The target is an HTH LytTR-type domain-containing protein from Paenibacillus.

Target sequence: MALLSVTKDVGGKSGITNIEIGDILMLSYSKSIDRVLVHTAETIYYTIGTLTFWNEVLNNSGHNFSLVDRSNSLNLDKVVILDPTFKVAYFESNITPKSKRCIIAGYRFNEVKKSLNLINPGISIQEGY

Starting nanobody, numbered sequentially along the chain: QVQLQESGGGLVQPGGSLRLSCAASGSISNIVLMGWYRQAPGKQREQVATILGSGRTLYADSVKGRFTISRDNAKNTVYLQMNSLKPEDTAVYYCNAVTRIRGNDFDDSWGQGTQVTVSS

Structure prediction before any mutation:
């Protein structure tokens, strides 16, 4: 059970919140606020730094994060459905308009799909028909 | 901007069938998900059926085996075939589309709704 210290707000007014790294669905970077957004199923948390730095830290700490485009890092262990038509990863099986989703850049899709199959051979991969 | 136009609602007897249509227009290349929702008076809007880009379909338990969602990509239209209709299916049915705005930002668009009434 590894924890990550994050904030509930951009400015840090809420202080430190510790979250389980296993609950992280994805990381994204926002230029407008200069923060890494830490996405869980319930809410978004914030930390400083770069997406590349956090991707290295988390992977060297035994997790499986992939930089799927310039602004997103995907926790491969949390993917439930992969839609190959739109190259979108979903983190739950009951998909609604509010469901968290992660776009995967076209040039990264095959590598990400291969990695997902190695980590979770039973993953539901949606193929375009 | 995506615009959604529903059609096919109406009054039908229990056990009857209706086919709803939702035509999408505008920036349709950005649509990543489409589905049908319904809202009965005094209740929250609930998911009925969803279709992913791959064609995978998801259904609410209450409609499984009776309703079928399908998509005609050439017409950018999603259909809801409703069979074995029951009075509890009475609701306004809404079409939804989720669109990619930029990067990993998404928005959703809704149609105006079409009334389905199941009554003897």
């Amino acid at each position: 059970m590894a924890l990550l210290s994050v904030t509930k707000d951009v400015g840090g007014k809420s202080g430190i919140t510790n979250i389980e790294i296993g609950d992280i669905l994805m990381l994204s970077y926002s230029k407008s606020i200069d923060r890494v957004l830490v996405h869980t199923a319930e809410t978004i948390y914030y930390t400083i730094g770069t997406l590349t730095f956090w991707n290295e830290v988390l992977n060297n700490s035994g997790h499986n994060f992939s930089l799927v485009d310039r602004s997103n890092s995907l926790n491969l262990d949390k993917v439930v459905i992969l839609d190959p038509t739109f190259k979108v990863a979903y983190f739950e099986s009951n998909i609604t308009p509010k469901s968290k989703r992660c776009i995967i850049a076209g040039y990264r899709f095959n590598e990400v799909k291969k990695s997902l199959n190695l980590i979770n051979p039973g993953i539901s991969i949606q193929e375009g028909y | 901007q995506v615009q959604l136009q529903e059609s096919g609602g109406g009054l039908v007897q229990p056990g009857g069938s209706l086919r709803l249509s939702c035509a999408a227009s505008g920036s349709i290349s950005n649509i990543v998900l489409m589905g049908w929702y319904r809202q009965a008076p005094g209740k929250q809007r609930e998911q009925v059926a969803t279709i992913l880009g791959s064609g995978r379909t998801l259904y609410a338990d209450s409609v499984k085996g009776r309703f079928t969602i399908s998509r005609d990509n050439a017409k950018n239209t999603v259909y809801l075939q409703m069979n074995s209709l029951k009075p509890e299916d009475t609701a306004v049915y809404y079409c939804n589309a989720v669109t990619r705005i930029r990067g990993n930002d998404f928005d959703d668009s809704w149609g105006q709704g079409t009334q389905v009434t199941v009554s003897s």

All structures and binding effects described here are computed rather than measured, and may be mistaken.

## Variant 1: positions 58, 100 and 106

The binder changes from L to D at position 58 in CDR2, and from R to K at 100 and F to R at 106 in CDR3. L58 lies against target I95, R100 against I103, and F106 against R101 and I103. The predicted verdict is much weaker binding, and the starting design stays. No reliable pose emerges. Placing charges where hydrophobic side chains meet isoleucines may be costly, but the substitutions cannot be separated.

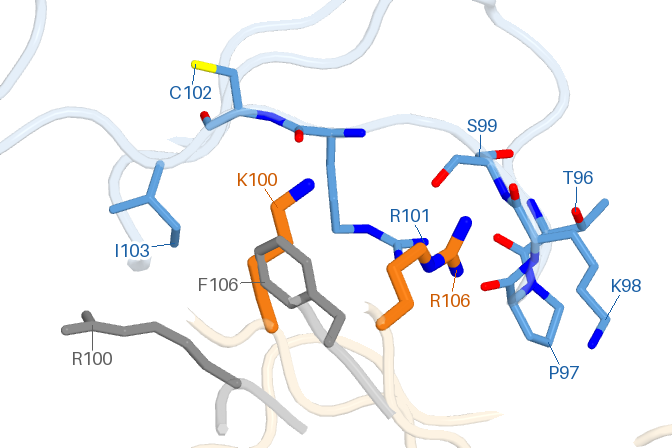
Binder F to R at 106 and R to K at 100, overlaid on the earlier pose, with old side chains gray, new ones orange and target residues, including R101 and I103, blue. Throughout, dashed lines are the polar contacts of just the one model drawn; the description keeps to bonds found in a majority of the models.

## Variant 2: position 108

In CDR3, D becomes E at position 108, where the aspartate rests on target P97. With this substitution, predicted binding gets better, and the variant becomes the working design. E108 keeps the proline contact and forms a salt bridge with target K98, probably because its extra methylene brings the carboxylate within reach. This appears to outweigh the loss of binder L33's contact with I95 and binder N96's with P97.

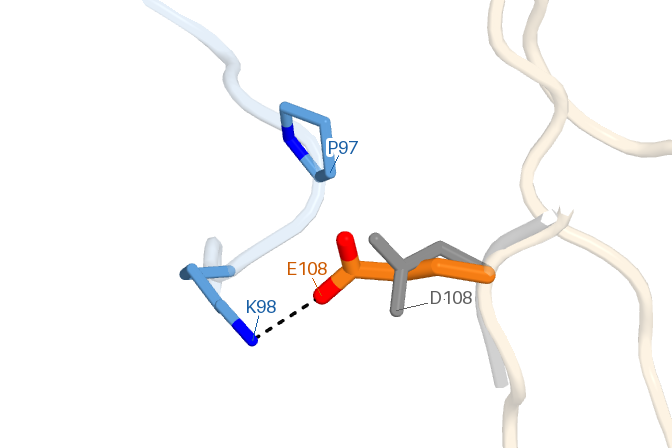
Binder D to E at 108, beside target P97 and K98.

## Variant 3: position 32

V becomes I at position 32 in CDR1, where the valine sits against target F86. Applied to the working design, this is predicted to be binding-neutral, and it is not kept. Isoleucine meets the same ring, so the added carbon seems to be accommodated without finding a new partner.

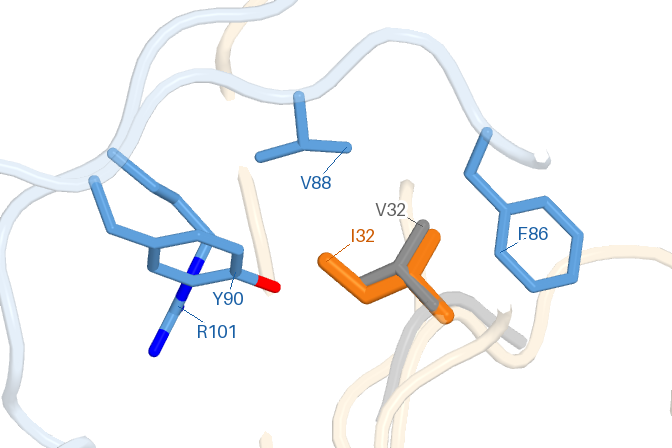
Binder V to I at 32, near target F86, V88 and Y90.

## Variant 4: position 103

G becomes L at position 103 in CDR3, where the glycine only grazes target I103. The computed verdict is far poorer binding, and the substitution is discarded. The complex has no dependable pose, and the slight original contact does not explain why. A hydrophobic side chain here may disturb the loop that presents binder N104 to the target.

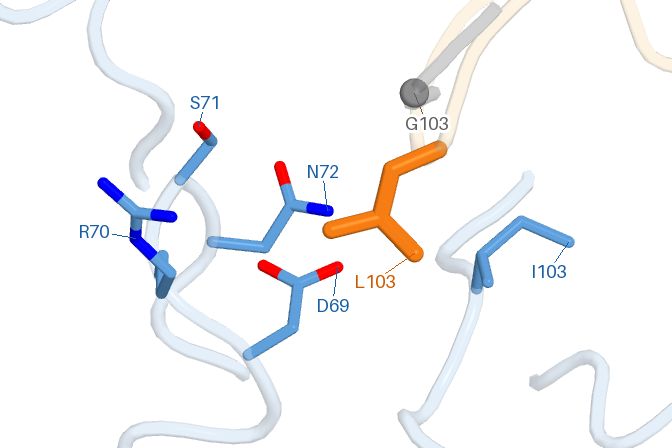
Binder G to L at 103, overlaid on the earlier pose near target S71, N72 and I103.

## Variant 5: position 55

In CDR2, G becomes A at position 55, which just brushes target Q126. Here, predicted binding stays about where it was, and glycine is retained. Alanine is equally distant from Q126, suggesting that a methyl group at this edge of the interface has little to engage.

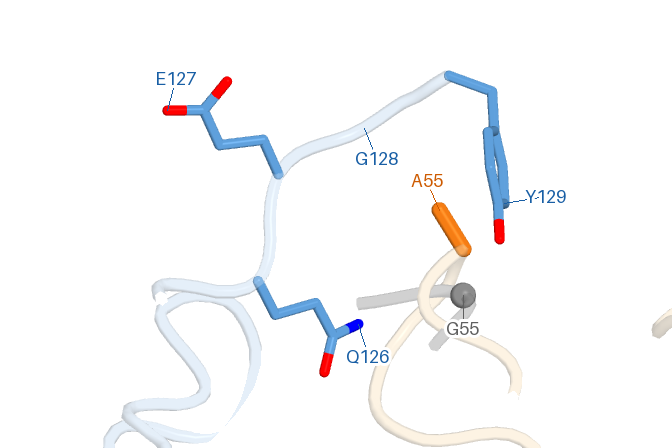
Binder G to A at 55, near target Q126 to Y129.

## Variant 6: positions 32 and 58

V to I at position 32 is paired with L to F at position 58; the old residues contact target F86 and I95, respectively. The pair favors binding in the prediction and enters the working design. I32 still meets F86, while F58 spreads across target I81, N94 and I95. Binder T50 gains a hydrogen bond to the I95 backbone as binder Q47 loses one. Since I32 alone is neutral, the broader coverage by phenylalanine is the likelier source of the gain.

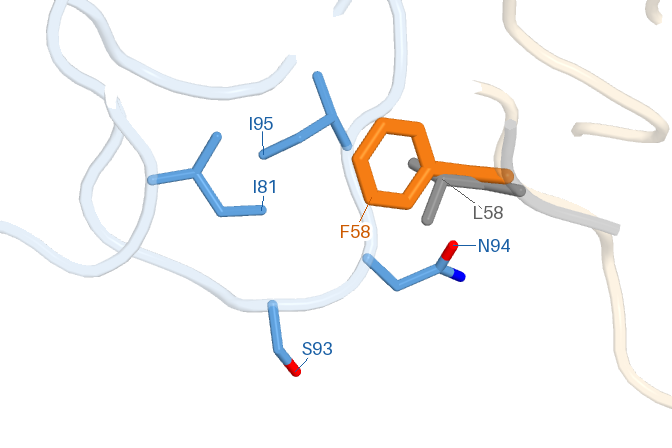
Binder L to F at 58, beside target I81, N94 and I95.

## Variant 7: positions 56 and 104

R becomes G at position 56 in CDR2, and N becomes I at 104 in CDR3. R56 lies along target I81 and Q126 and hydrogen bonds to S124, while N104 touches target C102 and bonds to the backbone of R101 and I103. The modelled verdict is sharply worse binding, so neither is kept. No convincing pose is found. Neither replacement has a side chain capable of hydrogen bonding, and either loss could be responsible.

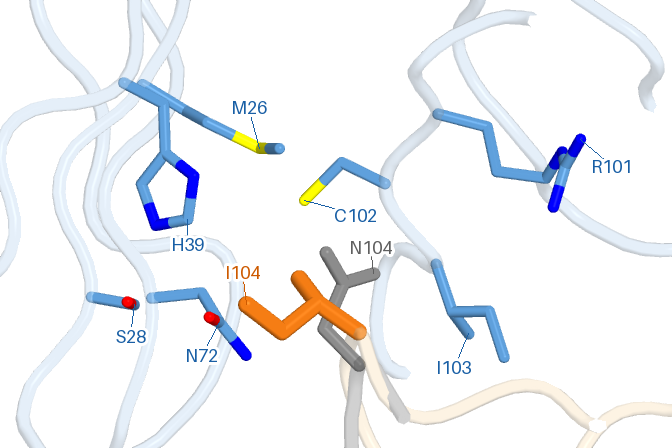
Binder N to I at 104, near target N72, R101, C102 and I103.

## Variant 8: positions 50 and 103

T becomes L at position 50 in CDR2, and G becomes D at 103. T50 contacts target I95 and T96 and bonds to the I95 backbone, whereas G103 scarcely reaches target I103. For this pair, expected binding holds roughly level, and the working design is unchanged. L50 gives up the hydrogen bond but extends to P97, and binder Q47 regains its bond to I95, plausibly compensating. D103 only skims target S71 and I103. Its tolerance suggests that leucine's earlier cost reflects more than the loss of glycine.

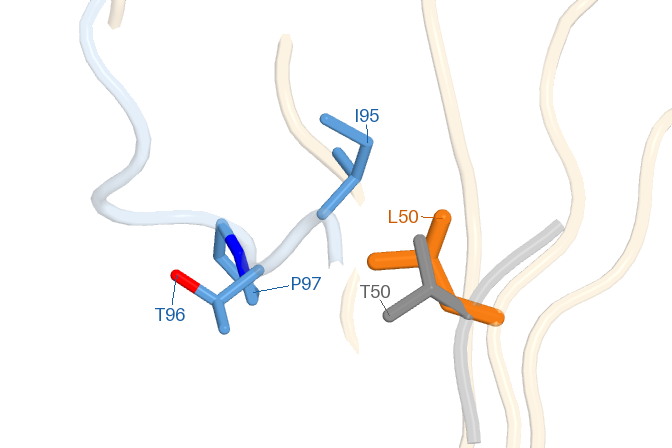
Binder T to L at 50, beside target I95, T96 and P97.

## Variant 9: positions 31, 55 and 103

The binder takes I to Y at position 31 in CDR1, G to E at 55 and G to I at 103. The old residues make only glancing contact with target F86, Q126 and I103, respectively. Together, the substitutions strongly disfavor predicted binding and are dropped. No pose is trustworthy, and such faint contacts offer no explanation. Isoleucine at binder position 103 echoes the leucine result, although the other changes may contribute.

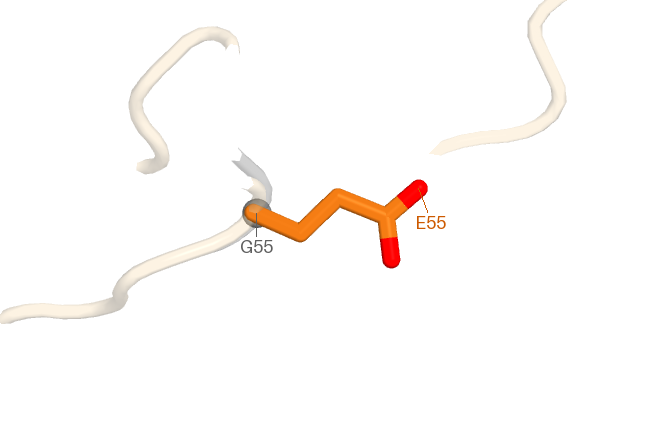
Binder G to E at 55, with no target residue close enough to be drawn.

## Variant 10: positions 52 and 58

In CDR2, L becomes N at position 52 and F becomes N at 58. L52 rests on target Y90 and I95, and F58 on I81, N94 and I95. The predicted verdict is a steep decline in binding, and both are set aside. The binder has no well-defined placement. Making both side chains polar at once may leave too little hydrophobic cover for I95.

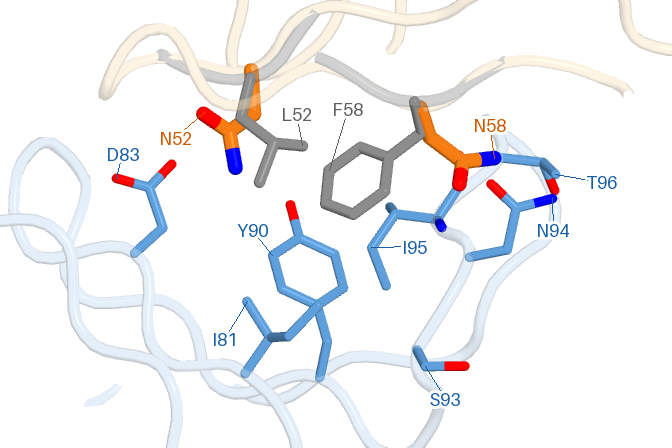
Binder L to N at 52 and F to N at 58, overlaid on the earlier pose near target I81, Y90 and I95.

## Variant 11: positions 33, 58 and 100

L becomes I at position 33 in CDR1, F becomes W at 58, and R becomes G at 100. L33 contacts target Y90 and P97, F58 covers I81, N94 and I95, and R100 lies on I103. With these changes, computed binding gets much worse, and none is retained. The pose is uncertain. Altered branching at 33, crowding at 58 and lost packing at 100 are all possible causes.

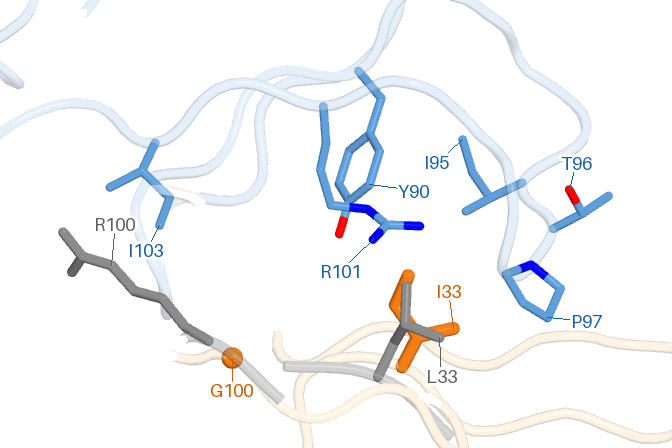
Binder L to I at 33 and R to G at 100, near target Y90, P97 and I103.

## Variant 12: positions 104 and 106

N becomes L at position 104, and F becomes V at 106. N104 bonds to the backbone of target R101 and I103, and F106 leans on the same residues. Applied to the working design, the pair is predicted to disfavor binding heavily and is not adopted. No credible pose results. Leucine cannot reproduce the amide's hydrogen bonds and valine offers less surface than a ring, so both may loosen CDR3.

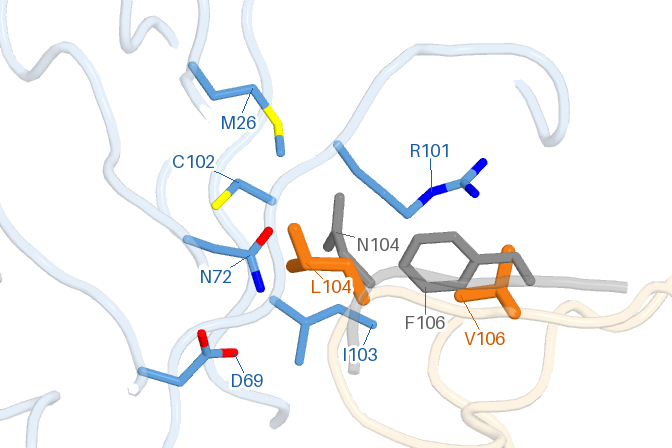
Binder N to L at 104 and F to V at 106, near target R101, C102 and I103.

## Variant 13: positions 30, 33 and 58

N becomes G at position 30 in CDR1, L becomes D at 33, and F becomes N at 58. N30 has no persistent target contact, L33 meets Y90 and P97, and F58 meets I81, N94 and I95. The modelled verdict is improved binding, and all three join the working design.

G30 also lacks a stable contact. D33 hydrogen bonds to target Y90 and forms a salt bridge with R101, while N58 bonds to the S93 backbone. Binder Q47 gains bonds to N94 and the I95 backbone, although binder R56 loses its bond to S124. Well-matched polar partners plausibly repay the lost packing, but no substitution can be credited alone. Unlike variant 10, this one keeps L52, which may be why N58 is accommodated.

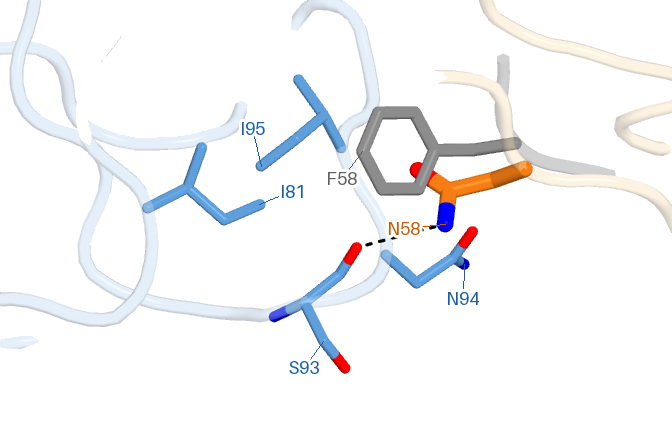
Binder F to N at 58, beside target I81, S93, N94 and I95.

## Variant 14: positions 32, 33 and 50

I becomes G at position 32, D becomes Y at 33, and T becomes N at 50. I32 contacts target F86 and V88, D33 pairs with Y90 and R101, and T50 both touches I95 and bonds to its backbone. Predicted binding gets far worse, and the working design stands. G32 and N50 hardly reach the target. Y33 lies along target I95, T96 and P97 without the aspartate's polar interactions, and binder E108 loses its salt bridge to K98. The tyrosine's packing apparently cannot offset these combined losses.

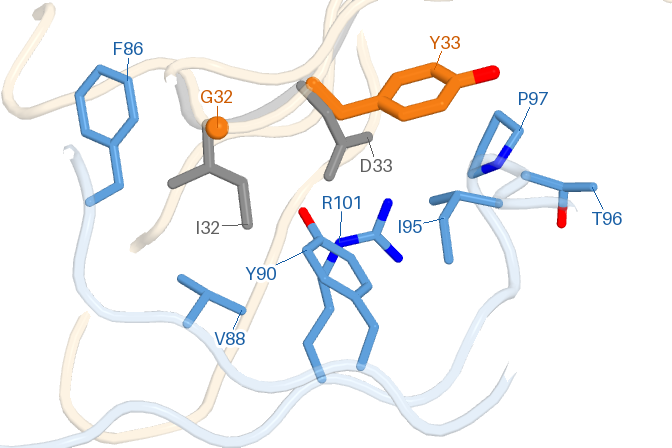
Binder D to Y at 33 and I to G at 32, near target F86, Y90, P97 and R101.

## Variant 15: positions 32, 58 and 104

I returns to V at position 32, N returns to L at 58, and N becomes G at 104. I32 contacts target F86 and V88, N58 bonds to the S93 backbone, and N104 touches N72 and bonds to the backbone of R101 and I103. The combination strongly disfavors computed binding and is rejected. No reliable pose remains. Because V32 and L58 both occur in earlier designs that dock, losing N104 is the leading suspect, though it is never changed alone.

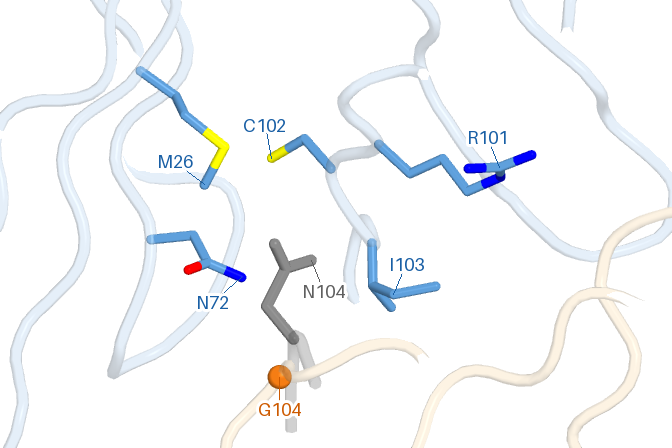
Binder N to G at 104, overlaid on the earlier pose near target N72, R101 and I103.

## What the predictions favor

The best design is variant 13, predicted to bind far better than the start, with a confidently modelled interface. It carries N to G at 30, V to I at 32, L to D at 33, L to N at 58 and D to E at 108.

Final sequence: QVQLQESGGGLVQPGGSLRLSCAASGSISGIIDMGWYRQAPGKQREQVATILGSGRTNYADSVKGRFTISRDNAKNTVYLQMNSLKPEDTAVYYCNAVTRIRGNDFDESWGQGTQVTVSS

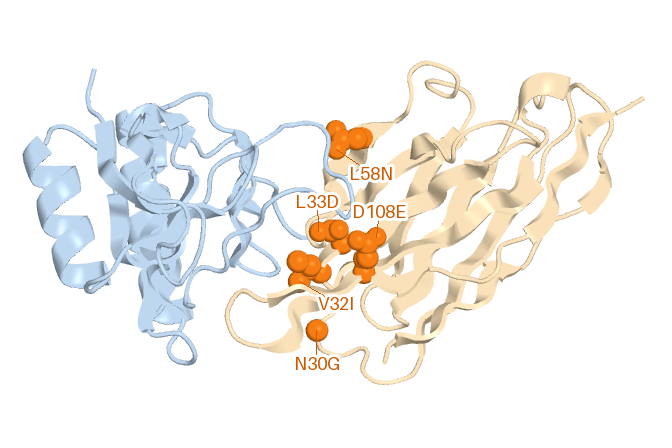
The final complex, with the target pale blue, the binder pale orange and side chains that differ from the start as orange spheres.

The predictions favor hydrophobic contact on the target's exposed nonpolar residues. Binder I32 covers F86 and V88, and L52 covers I81, Y90 and I95. Binder Y37, V98 and W110 surround P97, while F106 and R100 lie on I103.

Around this core, they favor acids that reach the target's basic residues: glutamate at 108 for K98, and aspartate at 33 for R101 and neighboring Y90. Binder Q47, T50, R56, N58 and N104 supply hydrogen bonds to the target backbone, while G53 and S54 bond to D83 through their own. Position 58 can work through either phenylalanine packing or asparagine hydrogen bonding, depending on its neighbors.

The clearest thing to avoid is leucine, and probably similar hydrophobic residues, at binder position 103. Replacing N104, R100 or F106, making 52 and 58 polar together, or stripping the contacts at 32, 33 and 50 also accompanies large predicted losses, although that evidence comes only from combined substitutions.